# Mutating a minibinder against Csm3

The target is the CRISPR system Cms endoribonuclease Csm3 from Bacteroidota.

Target sequence: MTTTRLKKKVVYTGTIILKTGLHIGGTNAALNIGGPDKFVVRNPLTNIPYIPGSSLKGKLRCLVELANGESNEGKPSNNPQSKAGALFGTAGDSESNHASRLIVRDAVMATQNDDENELKIFGLKRSDIPDFSNTDLPFTESKTEVNIDRITAKANPRTFERVPAGAFFKLEMILNIFEGEDENSLRGTLNQGITLLHDDYLGGNGSRGYGQVGIKIIKEDEKTY

Starting binder: ESPEELYNRLYDEFEEEFYEAKEEVKEENDDDDGEDTLEEIYYIYNYYKSKFERKYEEELEEQ

Co-folded model of the target and the binder:
């Protein structure tokens, strides 16, 4: 643990744009296998879809670990000296325990009801935001995917809720850098993850073309201590 | 085996692997719904899904 002195905090502000429709299920969907799903995760008070910080962070970590050969047999690496371990943290005994340096906040979908000044903070204008008034469900579309059962040769349709392509999500990440840490390595690992994600997908059904995203960081606010 | 049949078989394998790994994570964390537990579950979801996709592409090329 290197918590004796915080050296720098970097606040990344930007947006995630959907190039193809996005499905991230809540605890029922991708996290609870065994049933057809498939609703997207939403804030229950506003009914607005969001990308959980844990979902984005888990994906970024997975991509970084696979790219760097750091995977631990289907579990996150527990090596605090690895690129992923240094950035995303590790759990374990005192030698392997390393708190995450990256906070990824929930990214709420931008809507036309958002305050214009808030949209500007994330690099958006109200004119960029799709008109969701004609979607089949609040803010989302349904798409039926068909699988053929090998034994019966029957079609097994599954209907997935997705946030449509063209939606924007308001992104905020916070990187904490402590004295003695390699700032360039931490920033580089985060940038590596973002680059890998651009060539991959987020959420479910990537093999069917879901979840292609772009991340645009418009501001990096640094505070040195 | 058709490409669709291969996809479905490997997808079922992925679901079984992910379900078992998810249950292990939940047991290790006493069914805690905290952010760290959810992050790990999303990590293993993406890990096993990537494994399934690579396996599908490799087996498809072998046909």

All structures and changes in binding described here come from prediction, not measurement.

## Valine in place of Phe18, glutamine in place of Tyr43

Q: The binder's Phe18 grazes target Ala30 and Leu31. Its Tyr43 lies against target Arg61, Cys62, Glu65, Lys75 and Pro76, hydrogen-bonding to Glu65 and the Lys75 backbone. What do these mutations do?

A: They are predicted to weaken binding greatly, so the start remains the working design. No reliable pose emerges, perhaps because glutamine cannot fill the ring's space.

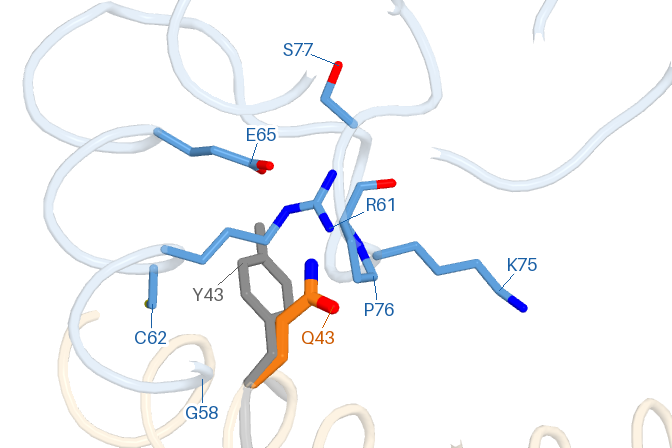
Glutamine (orange) in place of Tyr43 (gray), overlaid on the earlier pose near target Arg61 and Glu65 (blue). In every panel, a dashed line is a polar contact in that particular model; the text follows the consensus of the predictions, so the two can differ.

## Histidine in place of Glu35, aspartate in place of Asn46

Q: Binder Glu35 brushes target Ser54, while binder Asn46 touches target Cys62 and hydrogen-bonds to Lys59. How does this mutant fare?

A: The predicted effect is strongly negative. Its placement is uncertain, so contacts cannot explain why.

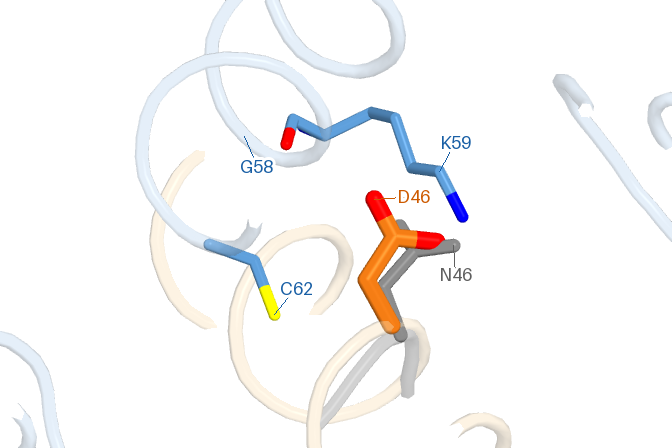
Aspartate in place of Asn46, overlaid on the earlier pose near target Lys59 and Cys62.

## Asparagine in place of Ile44, methionine in place of Glu53

Q: Binder Ile44 skims target Gly74, and binder Glu53 hydrogen-bonds to target Tyr201 and the Ser207 backbone. What happens?

A: The modelled interaction gets weaker, with no dependable pose. Methionine's inability to keep those bonds may contribute.

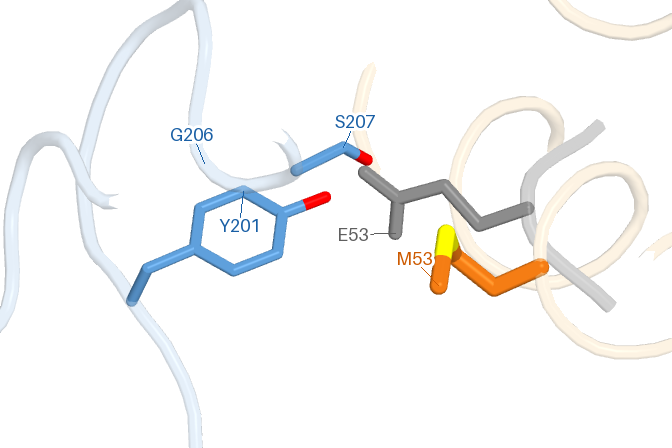
Methionine in place of Glu53, near target Tyr201 and Ser207.

## Lysine in place of Leu38, alanine in place of Ser50

Q: Binder Leu38 lightly touches target Leu31 and Ser54, as binder Ser50 does target Leu66. Does changing them matter?

A: The predicted effect is positive, and this becomes the working design. Binder Lys38 rests on target Thr27, and binder Lys22 and Ile41 switch from target Leu31 to Thr27. Ala50 adds no contact but may stabilize the binder's second helix. Either mutation could be responsible.

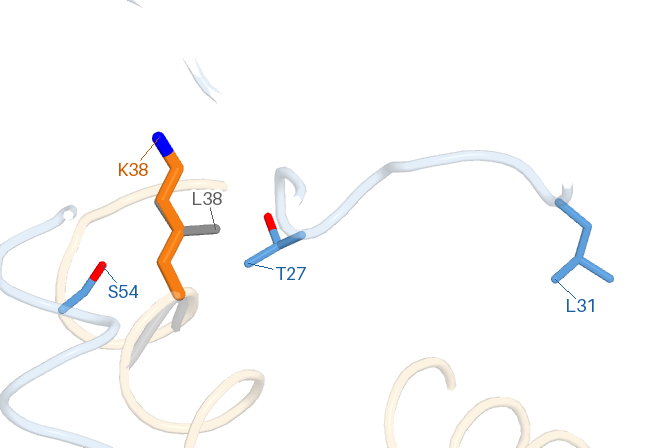
Lysine in place of Leu38, near target Thr27, Leu31 and Ser54.

## Alanine in place of Asn46, glutamate in place of Lys49

Q: Binder Asn46 sits against target Lys59 and Cys62. Binder Lys49 touches target Tyr201 and hydrogen-bonds to the Gly203 backbone. What follows from shrinking one and reversing the other's charge?

A: The pair is predicted to strengthen binding and is carried forward. Ala46 keeps both contacts, while Glu49 meets target Gly204 and hydrogen-bonds to Tyr201 and the Asn205 backbone. A hydrogen-bond acceptor plausibly suits this glycine-rich loop, though alanine's preference for helices may also help.

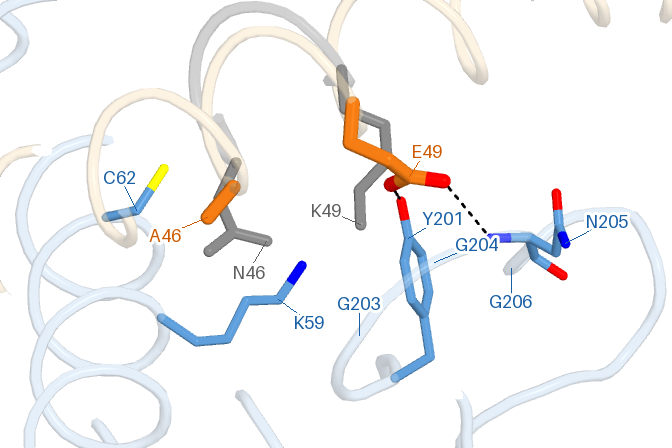
Glutamate in place of Lys49 and alanine in place of Asn46, near target Lys59, Cys62, Tyr201 and Asn205.

## Phenylalanine in place of Glu15, valine in place of Tyr43

Q: Glu15 forms a salt bridge within the binder to Lys38, and binder Tyr43 spans target Glu65 and Lys75. How do hydrophobic replacements fare?

A: The modelled interaction gets much weaker. Phe15 finds no steady target partner. Val43 touches target Gly58, Arg61 and Pro76 but lacks tyrosine's hydrogen bonds, a likely cost.

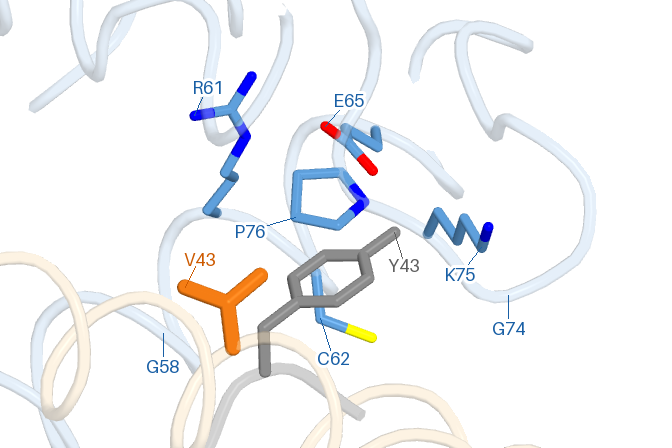
Valine in place of Tyr43, near target Arg61, Glu65 and Pro76.

## Valine in place of Tyr11, tryptophan in place of Glu39

Q: Binder Tyr11 leans on target Arg158 and Phe160. Binder Glu39 touches target Ser54 and forms a salt bridge with Lys57. What is the result?

A: Predicted binding weakens sharply. The binder shifts, bringing Val11 to target Ile33 and Trp39 to target Ser54, Arg61 and Pro76. This packing apparently cannot replace the lost charge pair and aromatic contacts.

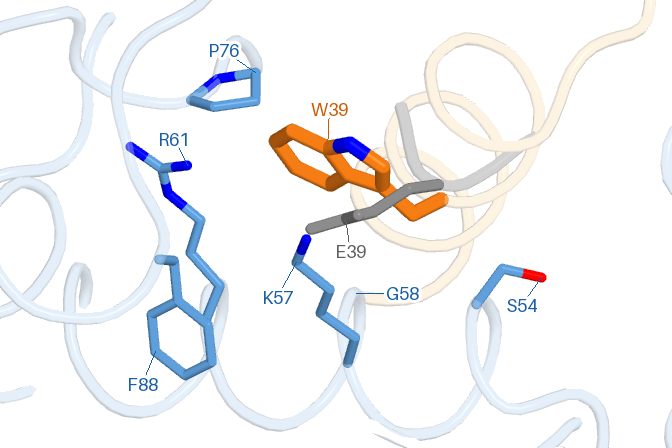
Tryptophan in place of Glu39, near target Ser54, Lys57 and Arg61.

## Leucine in place of Lys38, glutamine in place of Glu49

Q: Binder Lys38 now only grazes target Thr27 and Ser54, while binder Glu49 bonds to target Tyr201 and Asn205. Do their charges matter?

A: The predicted effect is about neutral, and the working design stays. Leu38 touches target Thr27, and Gln49 hydrogen-bonds to the target backbone at Gly203 and Asn205. Hydrogen bonding may matter more than charge at position 49.

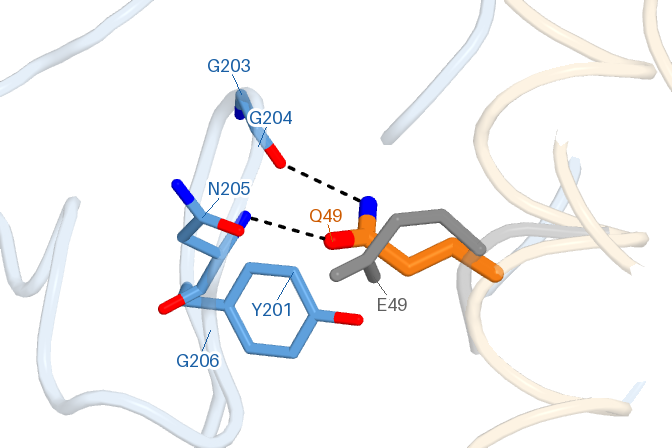
Glutamine in place of Glu49, near target Tyr201, Gly203 and Asn205.

## Tyrosine in place of Asp12, methionine in place of Tyr43

Q: Binder Asp12 forms a salt bridge with target Arg158, and binder Tyr43 bonds to target Glu65 and Lys75. How does binding respond?

A: The predicted effect is very negative. In a shifted pose, Tyr12 meets target Arg150 and Met43 meets target Ser54 and Gly58. Losing polar anchors on both helices may explain the move.

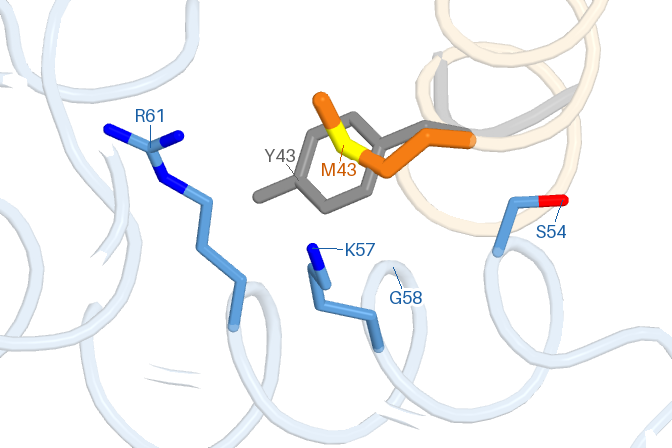
Methionine in place of Tyr43, with the old binder overlaid on the new pose near target Ser54 and Gly58.

## Methionine in place of Ile44, tyrosine in place of Glu49

Q: Binder Ile44 scarcely reaches target Gly74, while binder Glu49 engages target Tyr201, Gly204 and Asn205. What do longer side chains do?

A: They are predicted to weaken binding greatly. No trustworthy pose results, though tyrosine might crowd the target loop.

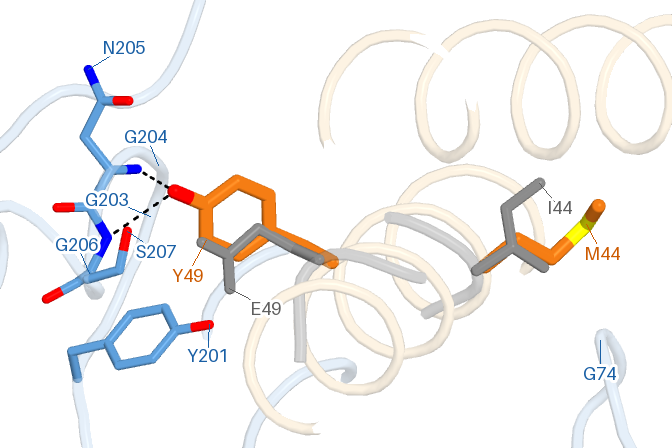
Tyrosine in place of Glu49 and methionine in place of Ile44, near target Gly74, Tyr201 and Asn205.

## Aspartate in place of Glu39, glutamate in place of Tyr43

Q: Binder Glu39 pairs with target Lys57, and binder Tyr43 bonds to target Glu65. How do these acids compare?

A: The modelled interaction gets far weaker, and the pose is unresolved. Aspartate may fall short of the lysine, and the two glutamates may repel each other.

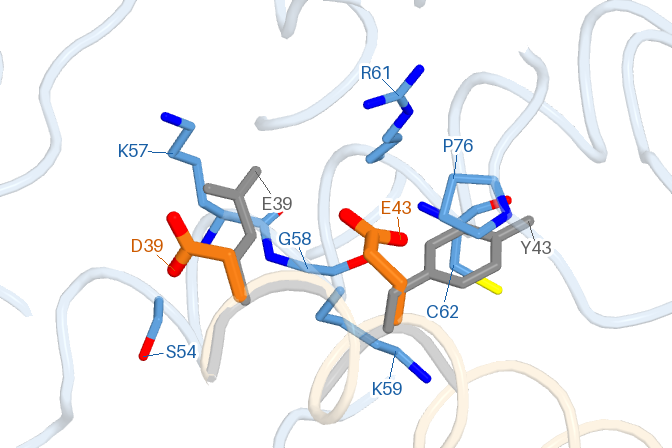
Glutamate in place of Tyr43 and aspartate in place of Glu39, overlaid on the earlier pose near target Lys57 and Arg61.

## Alanine in place of Tyr11, leucine in place of Glu35

Q: Binder Tyr11 contacts target Arg158 and Phe160, whereas binder Glu35 just brushes target Ser54. What changes?

A: A large negative effect is predicted. Neither new residue holds a target contact, the pose moves, and binder Asp12 loses target Arg158. The ring probably helps seat the first helix.

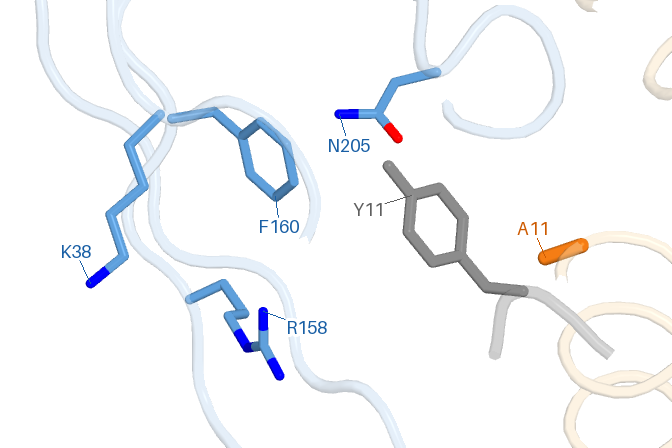
Alanine in place of Tyr11, near target Arg158 and Phe160.

## Glutamine in place of Glu15, isoleucine in place of Tyr43

Q: Glu15 pairs with the binder's own Lys38, and binder Tyr43 nestles against target Arg61, Glu65 and Pro76. What is the outcome?

A: Binding is predicted to weaken severely, with no clear pose. Branched isoleucine presumably mimics a flat, hydroxyl-bearing ring poorly.

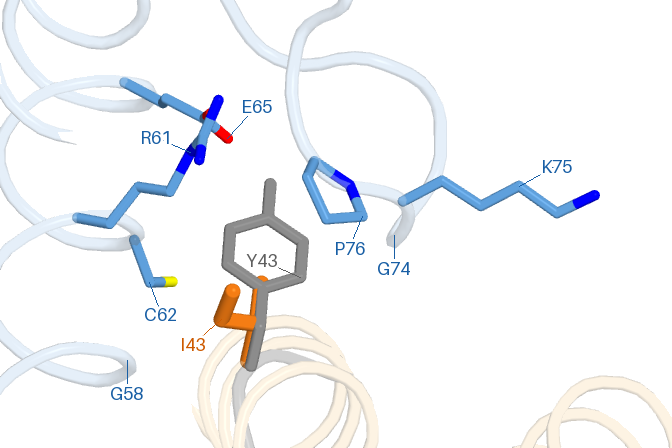
Isoleucine in place of Tyr43, near target Arg61, Glu65 and Pro76.

## Leucine in place of Asn8, valine in place of Tyr43

Q: Binder Asn8 hydrogen-bonds to target Arg208, as binder Tyr43 does to target Glu65 and Lys75. How does this combination do?

A: The modelled interaction gets much weaker. The mutant cannot be placed reliably, possibly because neither new side chain can form those bonds.

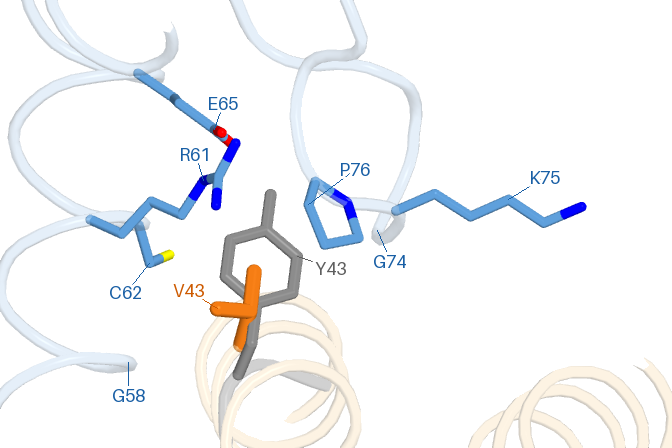
Valine in place of Tyr43, near target Glu65 and Lys75.

## Lysine in place of Glu17, asparagine in place of Ala46

Q: Binder Glu17 has no steady target partner, and binder Ala46 fits against target Lys59 and Cys62. Which way does binding go?

A: The predicted effect is negative. Lys17 also lacks a partner and Asn46 keeps the same neighbors, but binder Glu49 loses target Gly204. Alanine may fit better, though the charge reversal could also contribute.

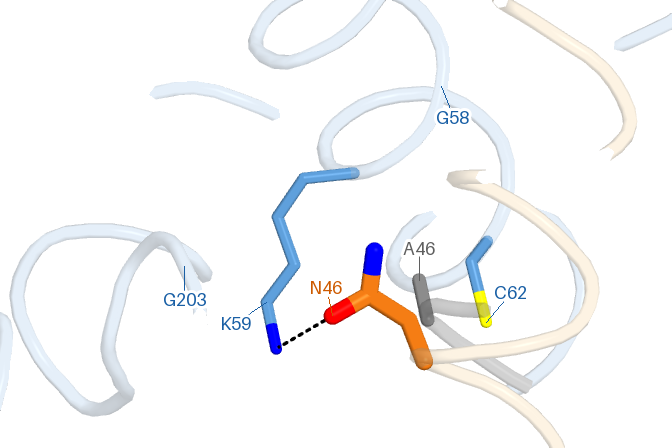
Asparagine in place of Ala46, near target Lys59 and Cys62.

## Lysine in place of Glu16, aspartate in place of Glu53

Q: Binder Glu16 makes no lasting target contact, while binder Glu53 hydrogen-bonds to target Gly206 and Ser207. What do these mutations bring?

A: The modelled interaction gets stronger, and both are kept. Lys16 grazes target Ile33, and Asp53 takes over from binder Glu49 in bonding to target Tyr201. Binder Tyr7 gains hydrogen bonds to target Ser207 and Arg208, and binder Tyr11 to target Asn205. The shorter acid may let this network rearrange, but its contribution is not isolated.

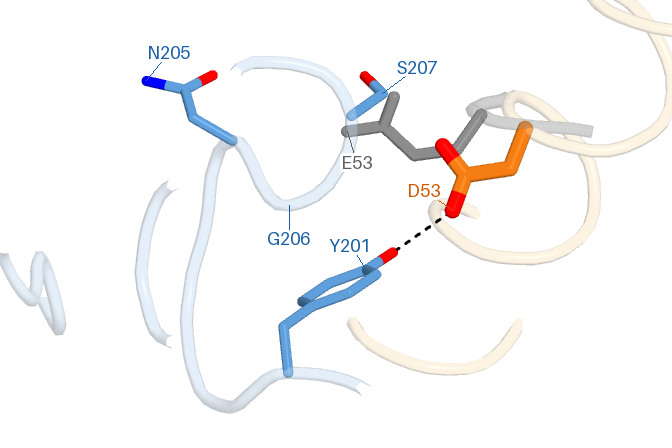
Aspartate in place of Glu53, near target Tyr201, Gly206 and Ser207.

## What this target wants from a binder

The best design carries Lys16, Lys38, Ala46, Glu49, Ala50 and Asp53, and is predicted to bind far more strongly than the start, with a confidently modelled interface.

Final binder: ESPEELYNRLYDEFEKEFYEAKEEVKEENDDDDGEDTKEEIYYIYAYYEAKFDRKYEEELEEQ

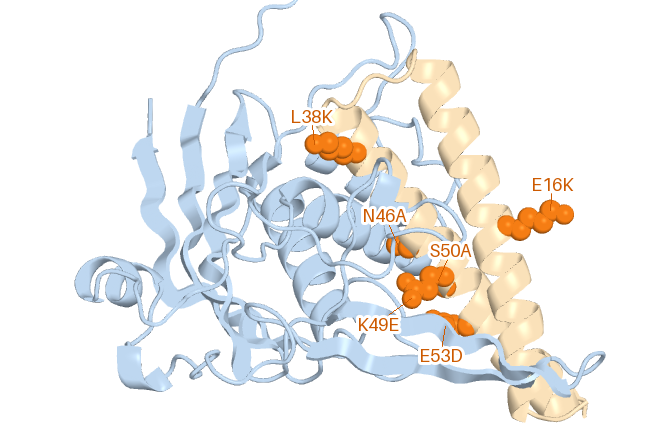
The final complex, with the target pale blue, the binder pale orange and mutated side chains as orange spheres.

Because mutations came in pairs, individual preferences are inferences. On the binder's second helix, the predictions favor Tyr43, whose ring packs broadly and whose hydroxyl bonds to target Glu65 and Lys75. They also favor Glu39 reaching target Lys57, a small residue at 46, and hydrogen-bond acceptors at 49 and 53 facing the target's Tyr201 loop. Position 38 appears to accept lysine or leucine.

On the first helix, they favor aromatic Tyr11 and acidic Asp12 beside target Arg158, with polar Tyr7 and Asn8 bonding to target Arg208. They argue against replacing binder Tyr43, shrinking Tyr11, shortening Glu39, or putting bulky rings at 39 or 49.